The target is an anti-sigma factor antagonist from Deferribacter, or possibly one domain of it: MDILRKEENGIITFKVNSLRIDASVVGELKDVVVKDIVEGAKIILDLNNVEYMDSTSLSVLVFFYKEAKQKGAIFKIVTNNDKVLSIFITTGLIRALEIVKDYDEAVKEILEGS

The starting design is a 77-residue minibinder: MSGEEFFEKFSEILDKYDEKMFLKLAPFLDFFGENGREKFEEEVEIYKKNKDKYTEEEKELAKELIELTKEKLKDNQ

Predicted complex (target, then binder):
Amino acid sequence: MDILRKEENGIITFKVNSLRIDASVVGELKDVVVKDIVEGAKIILDLNNVEYMDSTSLSVLVFFYKEAKQKGAIFKIVTNNDKVLSIFITTGLIRALEIVKDYDEAVKEILEGS
Amino acid sequence: MSGEEFFEKFSEILDKYDEKMFLKLAPFLDFFGENGREKFEEEVEIYKKNKDKYTEEEKELAKELIELTKEKLKDNQ
């Protein structure tokens, strides 16, 4: 799995450059991201290149949400992909996760809330 | 079942059961993909034919996942 990490303005962004996130790669995704979910962290998971997620990948997103909530960290997901958004709507994750369609908007929301 | 109710139950299952065990049985929740109902029904039949290969805890998790998916699929009828 190709995951690009950058840090700008106190925000850590993970961009997933794969069309699919499934059971074969979710462990790597979890291990890479969870290390930065610490108290006061500001994290964006950019899924704009992702077109498919299975239930195991959704479970990892729920894990990130819960970990961030417990630690007092900000965790936002960026995607404008209709297939992935449909999955989030169907599973109810759209109401629990902070999903933003535009990366620059997600950054703005985090910086205005700090 | 609403999306919020599904999320709450899904979240509770993730807290209750070991991650490795969940990953093994997660296909029971893949109803949202293409041909989701058909995939679910197929996974249930495979599970039934292979029950002797599962621990008691795995069978308990399977029951919860199957029931959760059945409840969610009722919204499509």
């Amino acid at each position: 799995m190709d995951i690009l990490r950058k840090e700008e303005n106190g925000i850590i962004t993970f961009k997933v450059n794969s069309l699919r996130i499934d059971a074969s790669v979710v462990g790597e995704l979890k291990d890479v991201v969870v290390k930065d979910i610490v108290e006061g962290a500001k994290i964006i998971l950019d899924l704009n290149n992702v077109e498919y997620m299975d239930s195991t990948s959704l479970s990892v997103l729920v894990f990130f949400y819960k970990e961030a909530k417990q630690k007092g960290a900000i965790f936002k997901i960026v995607t404008n992909n209709d297939k992935v958004l449909s999955i989030f709507i169907t599973t109810g994750l759209i109401r629990a996760l902070e999903i933003v369609k535009d990366y620059d908007e997600a950054v703005k929301e985090i910086l205005e809330g700090s | 079942m609403s999306g919020e109710e599904f999320f709450e139950k899904f979240s509770e299952i993730l807290d209750k059961y070991d991650e490795k065990m969940f990953l093994k049985l997660a296909p029971f929740l893949d109803f949202f993909g293409e041909n989701g109902r058909e995939k679910f029904e197929e996974e249930v039949e495979i599970y039934k034919k292979n029950k002797d290969k599962y621990t008691e805890e795995e069978k308990e998790l399977a029951k919860e996942l199957i029931e959760l998916t059945k409840e969610k699929l009722k919204d499509n009828q």

The site is a mostly helical face of the target. Its L58, V62, I87, T91, L93 and A96 form a largely nonpolar patch, covered by the binder's F6, F7, F10, L14 and F32. At the rim, the target's K66 and K30 form salt bridges with binder D15 and E19, and the target's S55 makes hydrogen bonds with binder A26 and D30. All structures here are predictions, and every verdict on binding is computed from them, not measured.

Checked in silico, the first replacement, F7I, looks like a binder downgrade. In helix 1 of the binder, F7 lies against the target's V62, L93 and A96, whereas with isoleucine the model finds no reliable placement for the binder. Isoleucine is hydrophobic too, but it is shorter and branches near the backbone, so it probably cannot fill the same space. F7 stays.

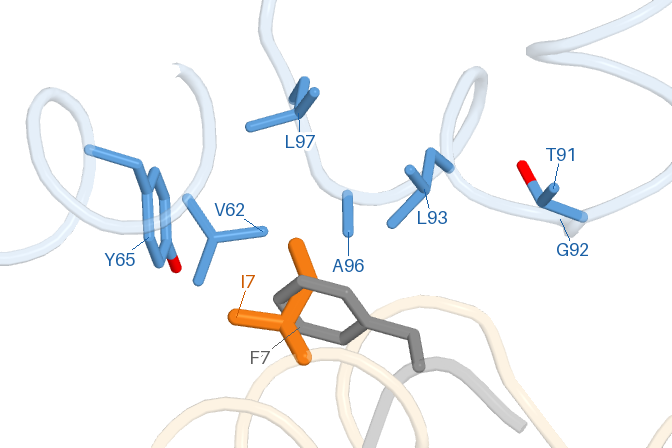
F7I beside target V62, L93 and A96, with the old side chain in gray, the new one in orange and target residues in blue. Here and below, any dashes link polar atoms that lie close in one sampled model; some don't hold up in repeat predictions, and the text doesn't count them.

The F22Y variant's predicted affinity for the target is about the same as the starting design's. F22, in helix 2, rests on the target's S59. Tyrosine keeps that contact and adds a hydrogen bond to the backbone of target S55, while binder F7 picks up target G92. The new bond may only repay the cost of taking a hydroxyl out of water. The replacement is not kept.

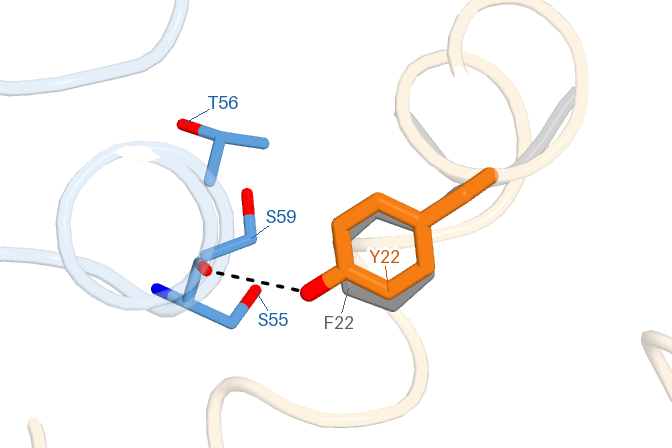
F22Y with target S55, T56 and S59.

A26E greatly weakens predicted binding. A26, in helix 2, sits close enough to hydrogen bond through its backbone to the target's S55, and the glutamate variant has no dependable bound structure. A long, charged side chain likely does not fit where the chains approach so closely. Alanine stays.

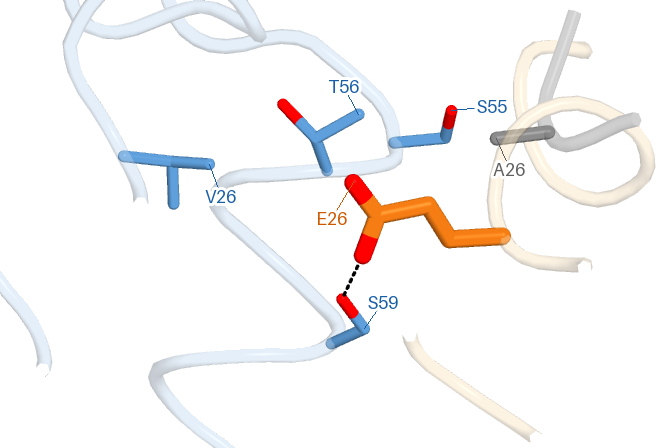
A26E with target V26, S55, T56 and S59.

Consider L14M, which improves modelled binding by a wide margin. Leucine at this helix 1 position touches the target's S59 and V62, and methionine extends the contact to F63 and K66. Elsewhere, binder F7 gains target G92, E19 gains target F63 and L23 gains target V60, although S11 loses its backbone hydrogen bond to target K66. The longer, unbranched side chain seems to lie along the target helix better and let its neighbors settle in. This becomes the best design so far.

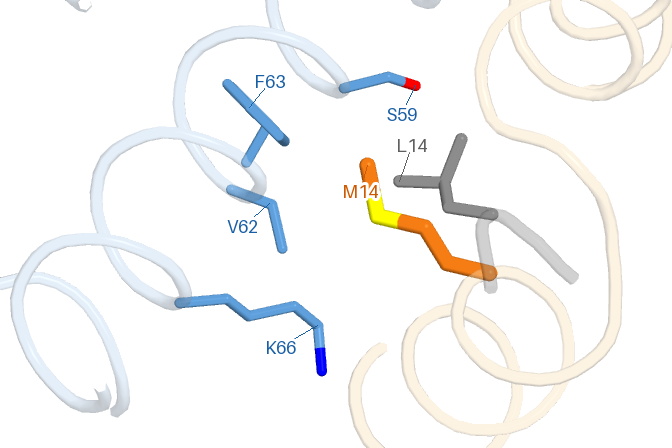
L14M with target S59, V62, F63 and K66.

The binder with F10M is expected to bind more avidly than the best design so far. F10, a turn earlier in helix 1, meets the target's S59 and V62. Methionine keeps only S59, while binder F31, in a loop, comes to rest on target T91. The contacts do not clearly explain the gain, though a flexible side chain may let the binder seat better. F10M is carried forward alongside L14M.

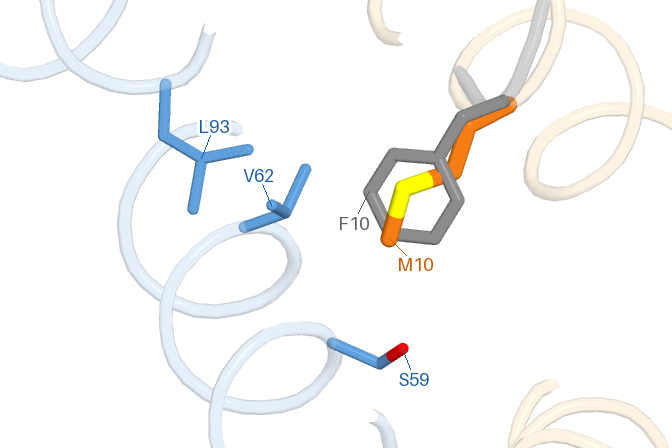
F10M with target S59, V62 and L93.

Evaluated computationally, E4G with F31E lands far below the best design so far. E4, in helix 1, has been forming a salt bridge with the target's R95, and F31 has been covering the target's T90 and T91. The variant cannot be placed with confidence. Glycine removes a charge pair and tends to loosen a helix, while glutamate puts a charge where a ring was packed. Either could be responsible, and both are dropped.

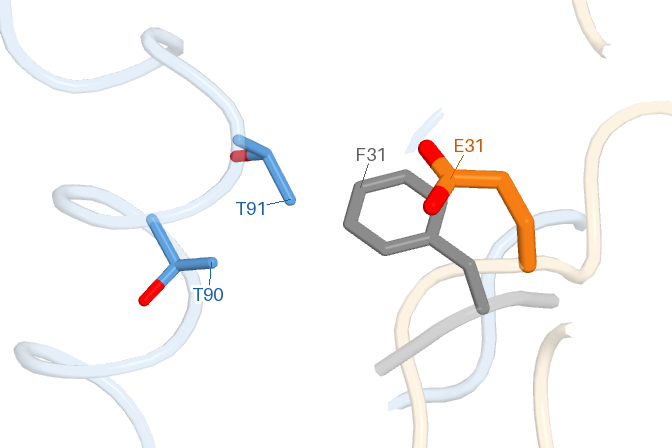
F31E with target T90 and T91.

Tested in silico, K72R looks like a wash. K72, in helix 4, only grazes the target's T90 in the current design, whereas arginine hydrogen bonds to that residue's backbone. Arginine has the reach for this, but a bond at the edge of an interface competes with water and may be worth little. The best design so far is unchanged.

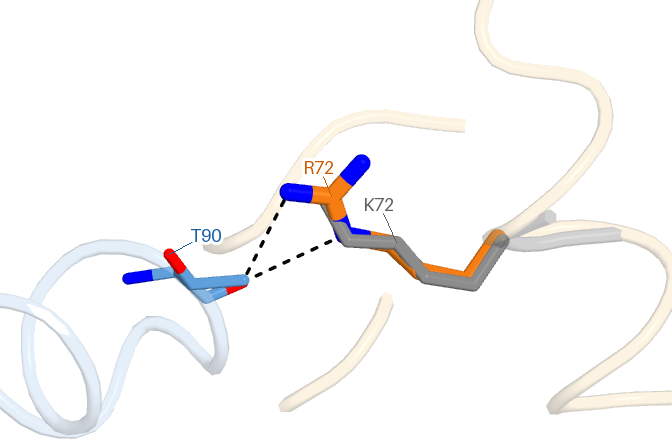
K72R with target T90.

With E42G, computed affinity is roughly maintained. This helix 3 position makes no lasting contact with the target as either glutamate or glycine, which probably explains the indifference. It is not adopted.

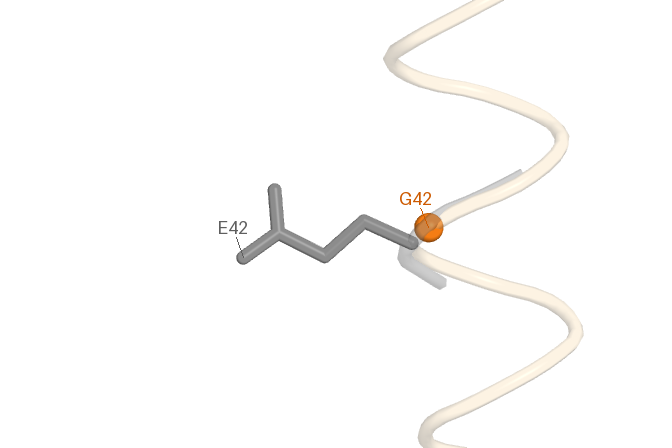
E42G, with no target residue near enough to draw.

Together, M14L and K72R sharply weaken predicted binding. Arginine again reaches the backbone of target T90, but leucine at position 14 holds only V62, giving up methionine's contacts with the target's S59, F63 and K66. Since K72R alone made little difference to this same design, the loss most likely comes from M14L, in keeping with the earlier gain from methionine. Neither is kept.

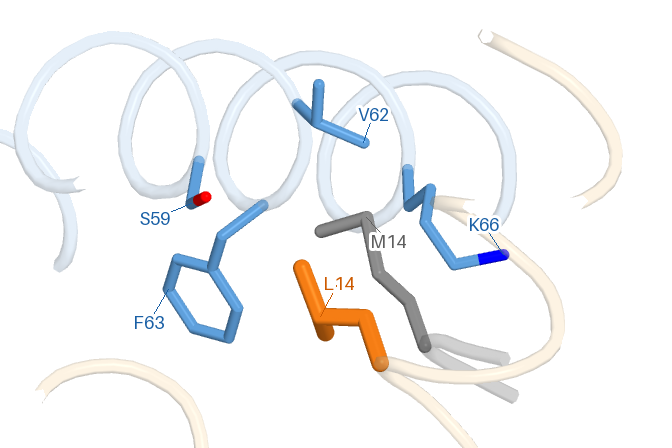
M14L with target S59, V62, F63 and K66.

Consider next E19D with A26G, a helix 2 pair that makes modelled binding much worse. E19 has been lying against the target's K30 and F63 and forming a salt bridge with K30, while A26 meets the target's S55 and T56. The binder now adopts a different pose, in which D19 merely brushes target A23 and G27, and G26 has no consistent partner. Aspartate may be too short for the salt bridge, and glycine may cost both packing and helix stability. The two effects cannot be separated, and the pair is discarded.

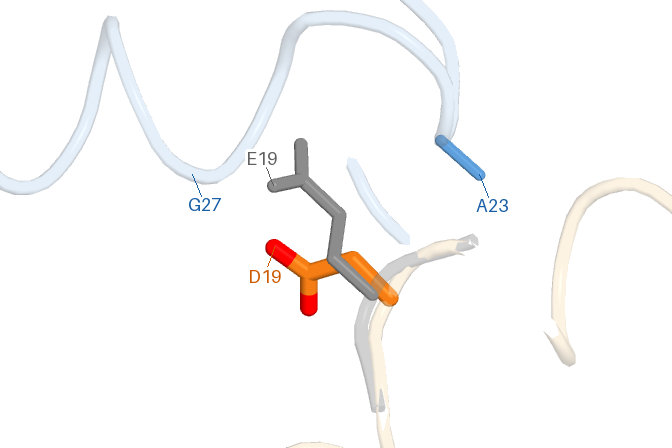
E19D with target A23 and G27, the old binder laid onto the new pose.

According to the model, the binder with F28L and K72R should bind more avidly than the best design so far. R72 makes its hydrogen bond to the backbone of target T90, while position 28, in helix 2, has no stable contact with the target before or after. Because K72R alone was about neutral, the gain points to F28L or to the combination. The contacts do not explain it, though a change in the binder's internal packing is possible. Both replacements are carried forward.

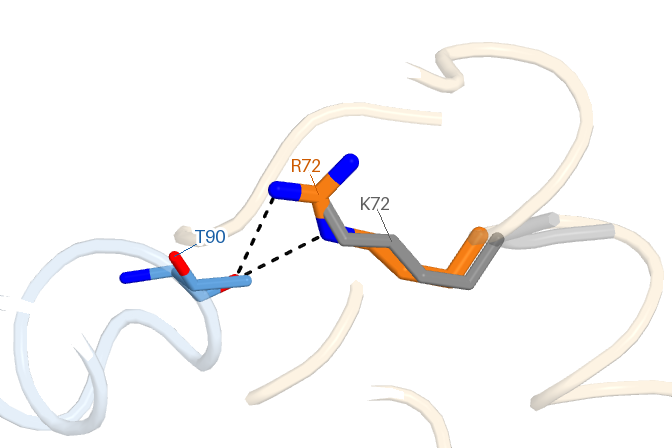
K72R with target T90.

Computation places K20E about level with the best design so far. K20, in helix 2, has no regular partner on the target. Glutamate forms a salt bridge with target K30, but binder L23 loses its contact with that lysine. The trade may cancel out, especially as binder E19 already pairs with K30. The replacement is not kept.

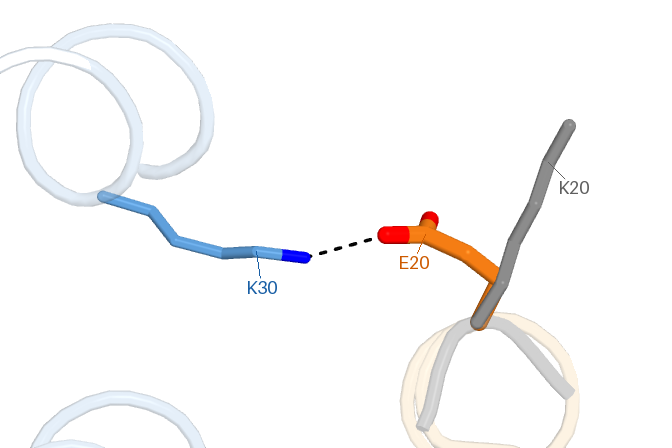
K20E with target K30.

Checked in silico, E57K seems to make little difference. Neither side chain at this helix 4 position engages the target, so the reversed charge presumably goes unfelt at the interface. E57 stays.

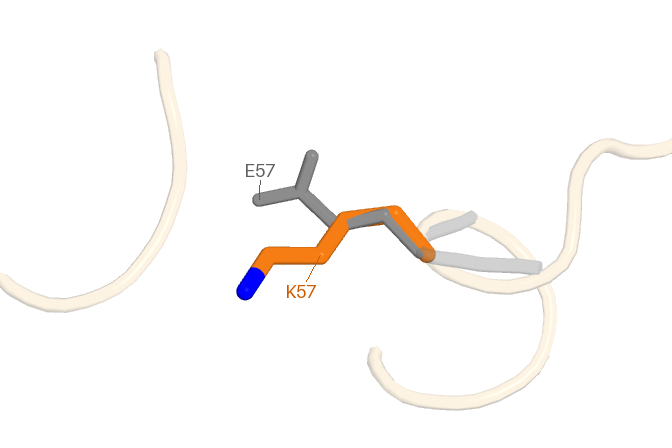
E57K, with no target residue close enough to show.

The F6E variant's predicted affinity falls steeply. F6, in helix 1, leans on the target's T91, and with glutamate no convincing complex emerges. A carboxylate is probably costly to bury against this patch, and the ring may also support the binder's own core. F6 stays.

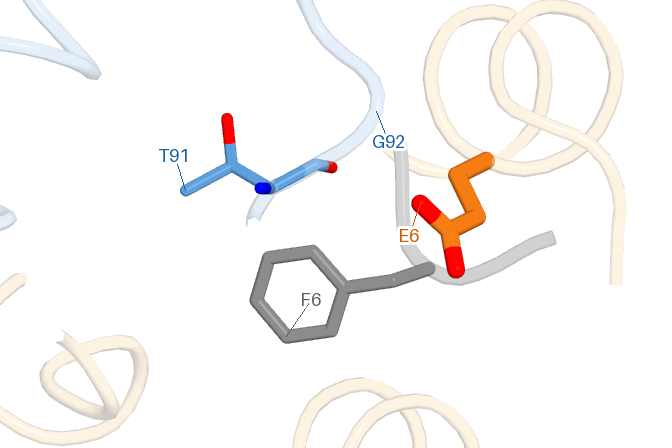
F6E with target T91 and G92.

F7Y with L29Y greatly weakens computed binding. F7 by now contacts the target's V62, G92, L93 and A96, while L29, in helix 2, only skims the target's S55 and S59. With two tyrosines, the binder's position becomes uncertain. A hydroxyl may be unwelcome in the nonpolar spot that F7 fills, which would fit the failure of isoleucine if that spot is exacting. The added bulk at position 29 could equally be at fault. Both are dropped.

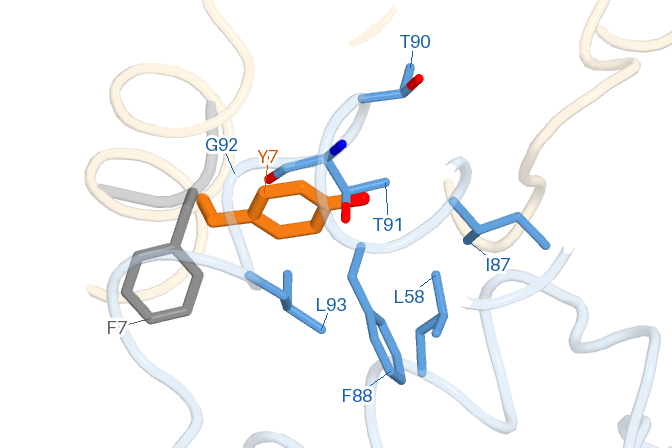
F7Y with target L58, I87, T91, G92 and L93, the variant laid onto the earlier design's pose.

Consider K48E, which tends to leave predicted binding alone. Like position 42, this helix 3 position makes no sustained contact with the target, whichever charge it carries. It is not adopted.

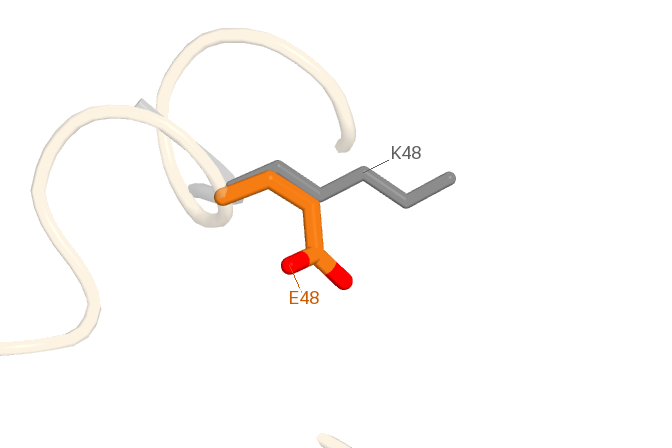
K48E, with no target residue within drawing range.

The binder with L23F is predicted to bind far less avidly than the best design so far. L23, in helix 2, nestles among the target's K30, T56, S59, V60 and F63, and phenylalanine loses T56 and F63. Binder F22 also loses target F63, and binder M10 shifts from target S59 to V62. The rigid ring appears too large for a hollow that leucine fits, displacing the packing around it. L23 stays.

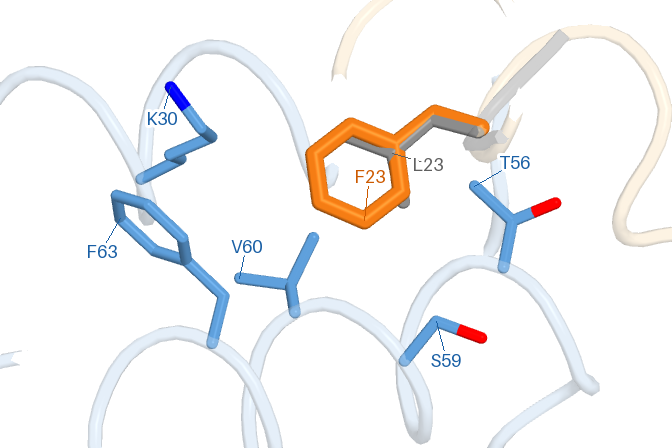
L23F with target K30, T56, S59, V60 and F63.

The best design overall carries F10M, L14M, F28L and K72R. It has a confidently modelled interface and is predicted to bind far better than the starting design: MSGEEFFEKMSEIMDKYDEKMFLKLAPLLDFFGENGREKFEEEVEIYKKNKDKYTEEEKELAKELIELTKERLKDNQ

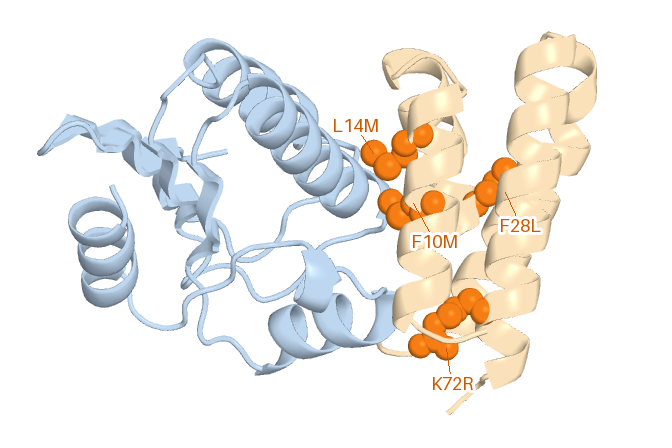
The whole final complex, with the target in pale blue, the binder in pale orange and the side chains that differ from the start as orange spheres.

For this target, the predictions favor closely fitted hydrophobic side chains on binder helices 1 and 2. They favor phenylalanine at position 6 against target T91, and at position 7 against target V62, G92, L93 and A96. Along the target helix running from S59 to K66, they favor flexible methionines at 10 and especially 14, with leucine at 23. Small alanine suits position 26, next to target S55 and T56, and leucine at 28 helps in the company of R72 for reasons that remain unclear.

The modelled interface also includes loop residues F31 and F32 over target T91, D30 bonded to target S55 despite the nearby like charge of target D54, and binder E4, D15 and E19 paired with target R95, K66 and K30. None of these was replaced alone, so their individual worth is unknown. Extra polar contacts at 20, 22 or 72 bring little by themselves, as do the replacements tried away from the interface at 42, 48 and 57. The predictions argue against glutamate at 6 or 26, isoleucine at 7, a return to leucine at 14 and phenylalanine at 23.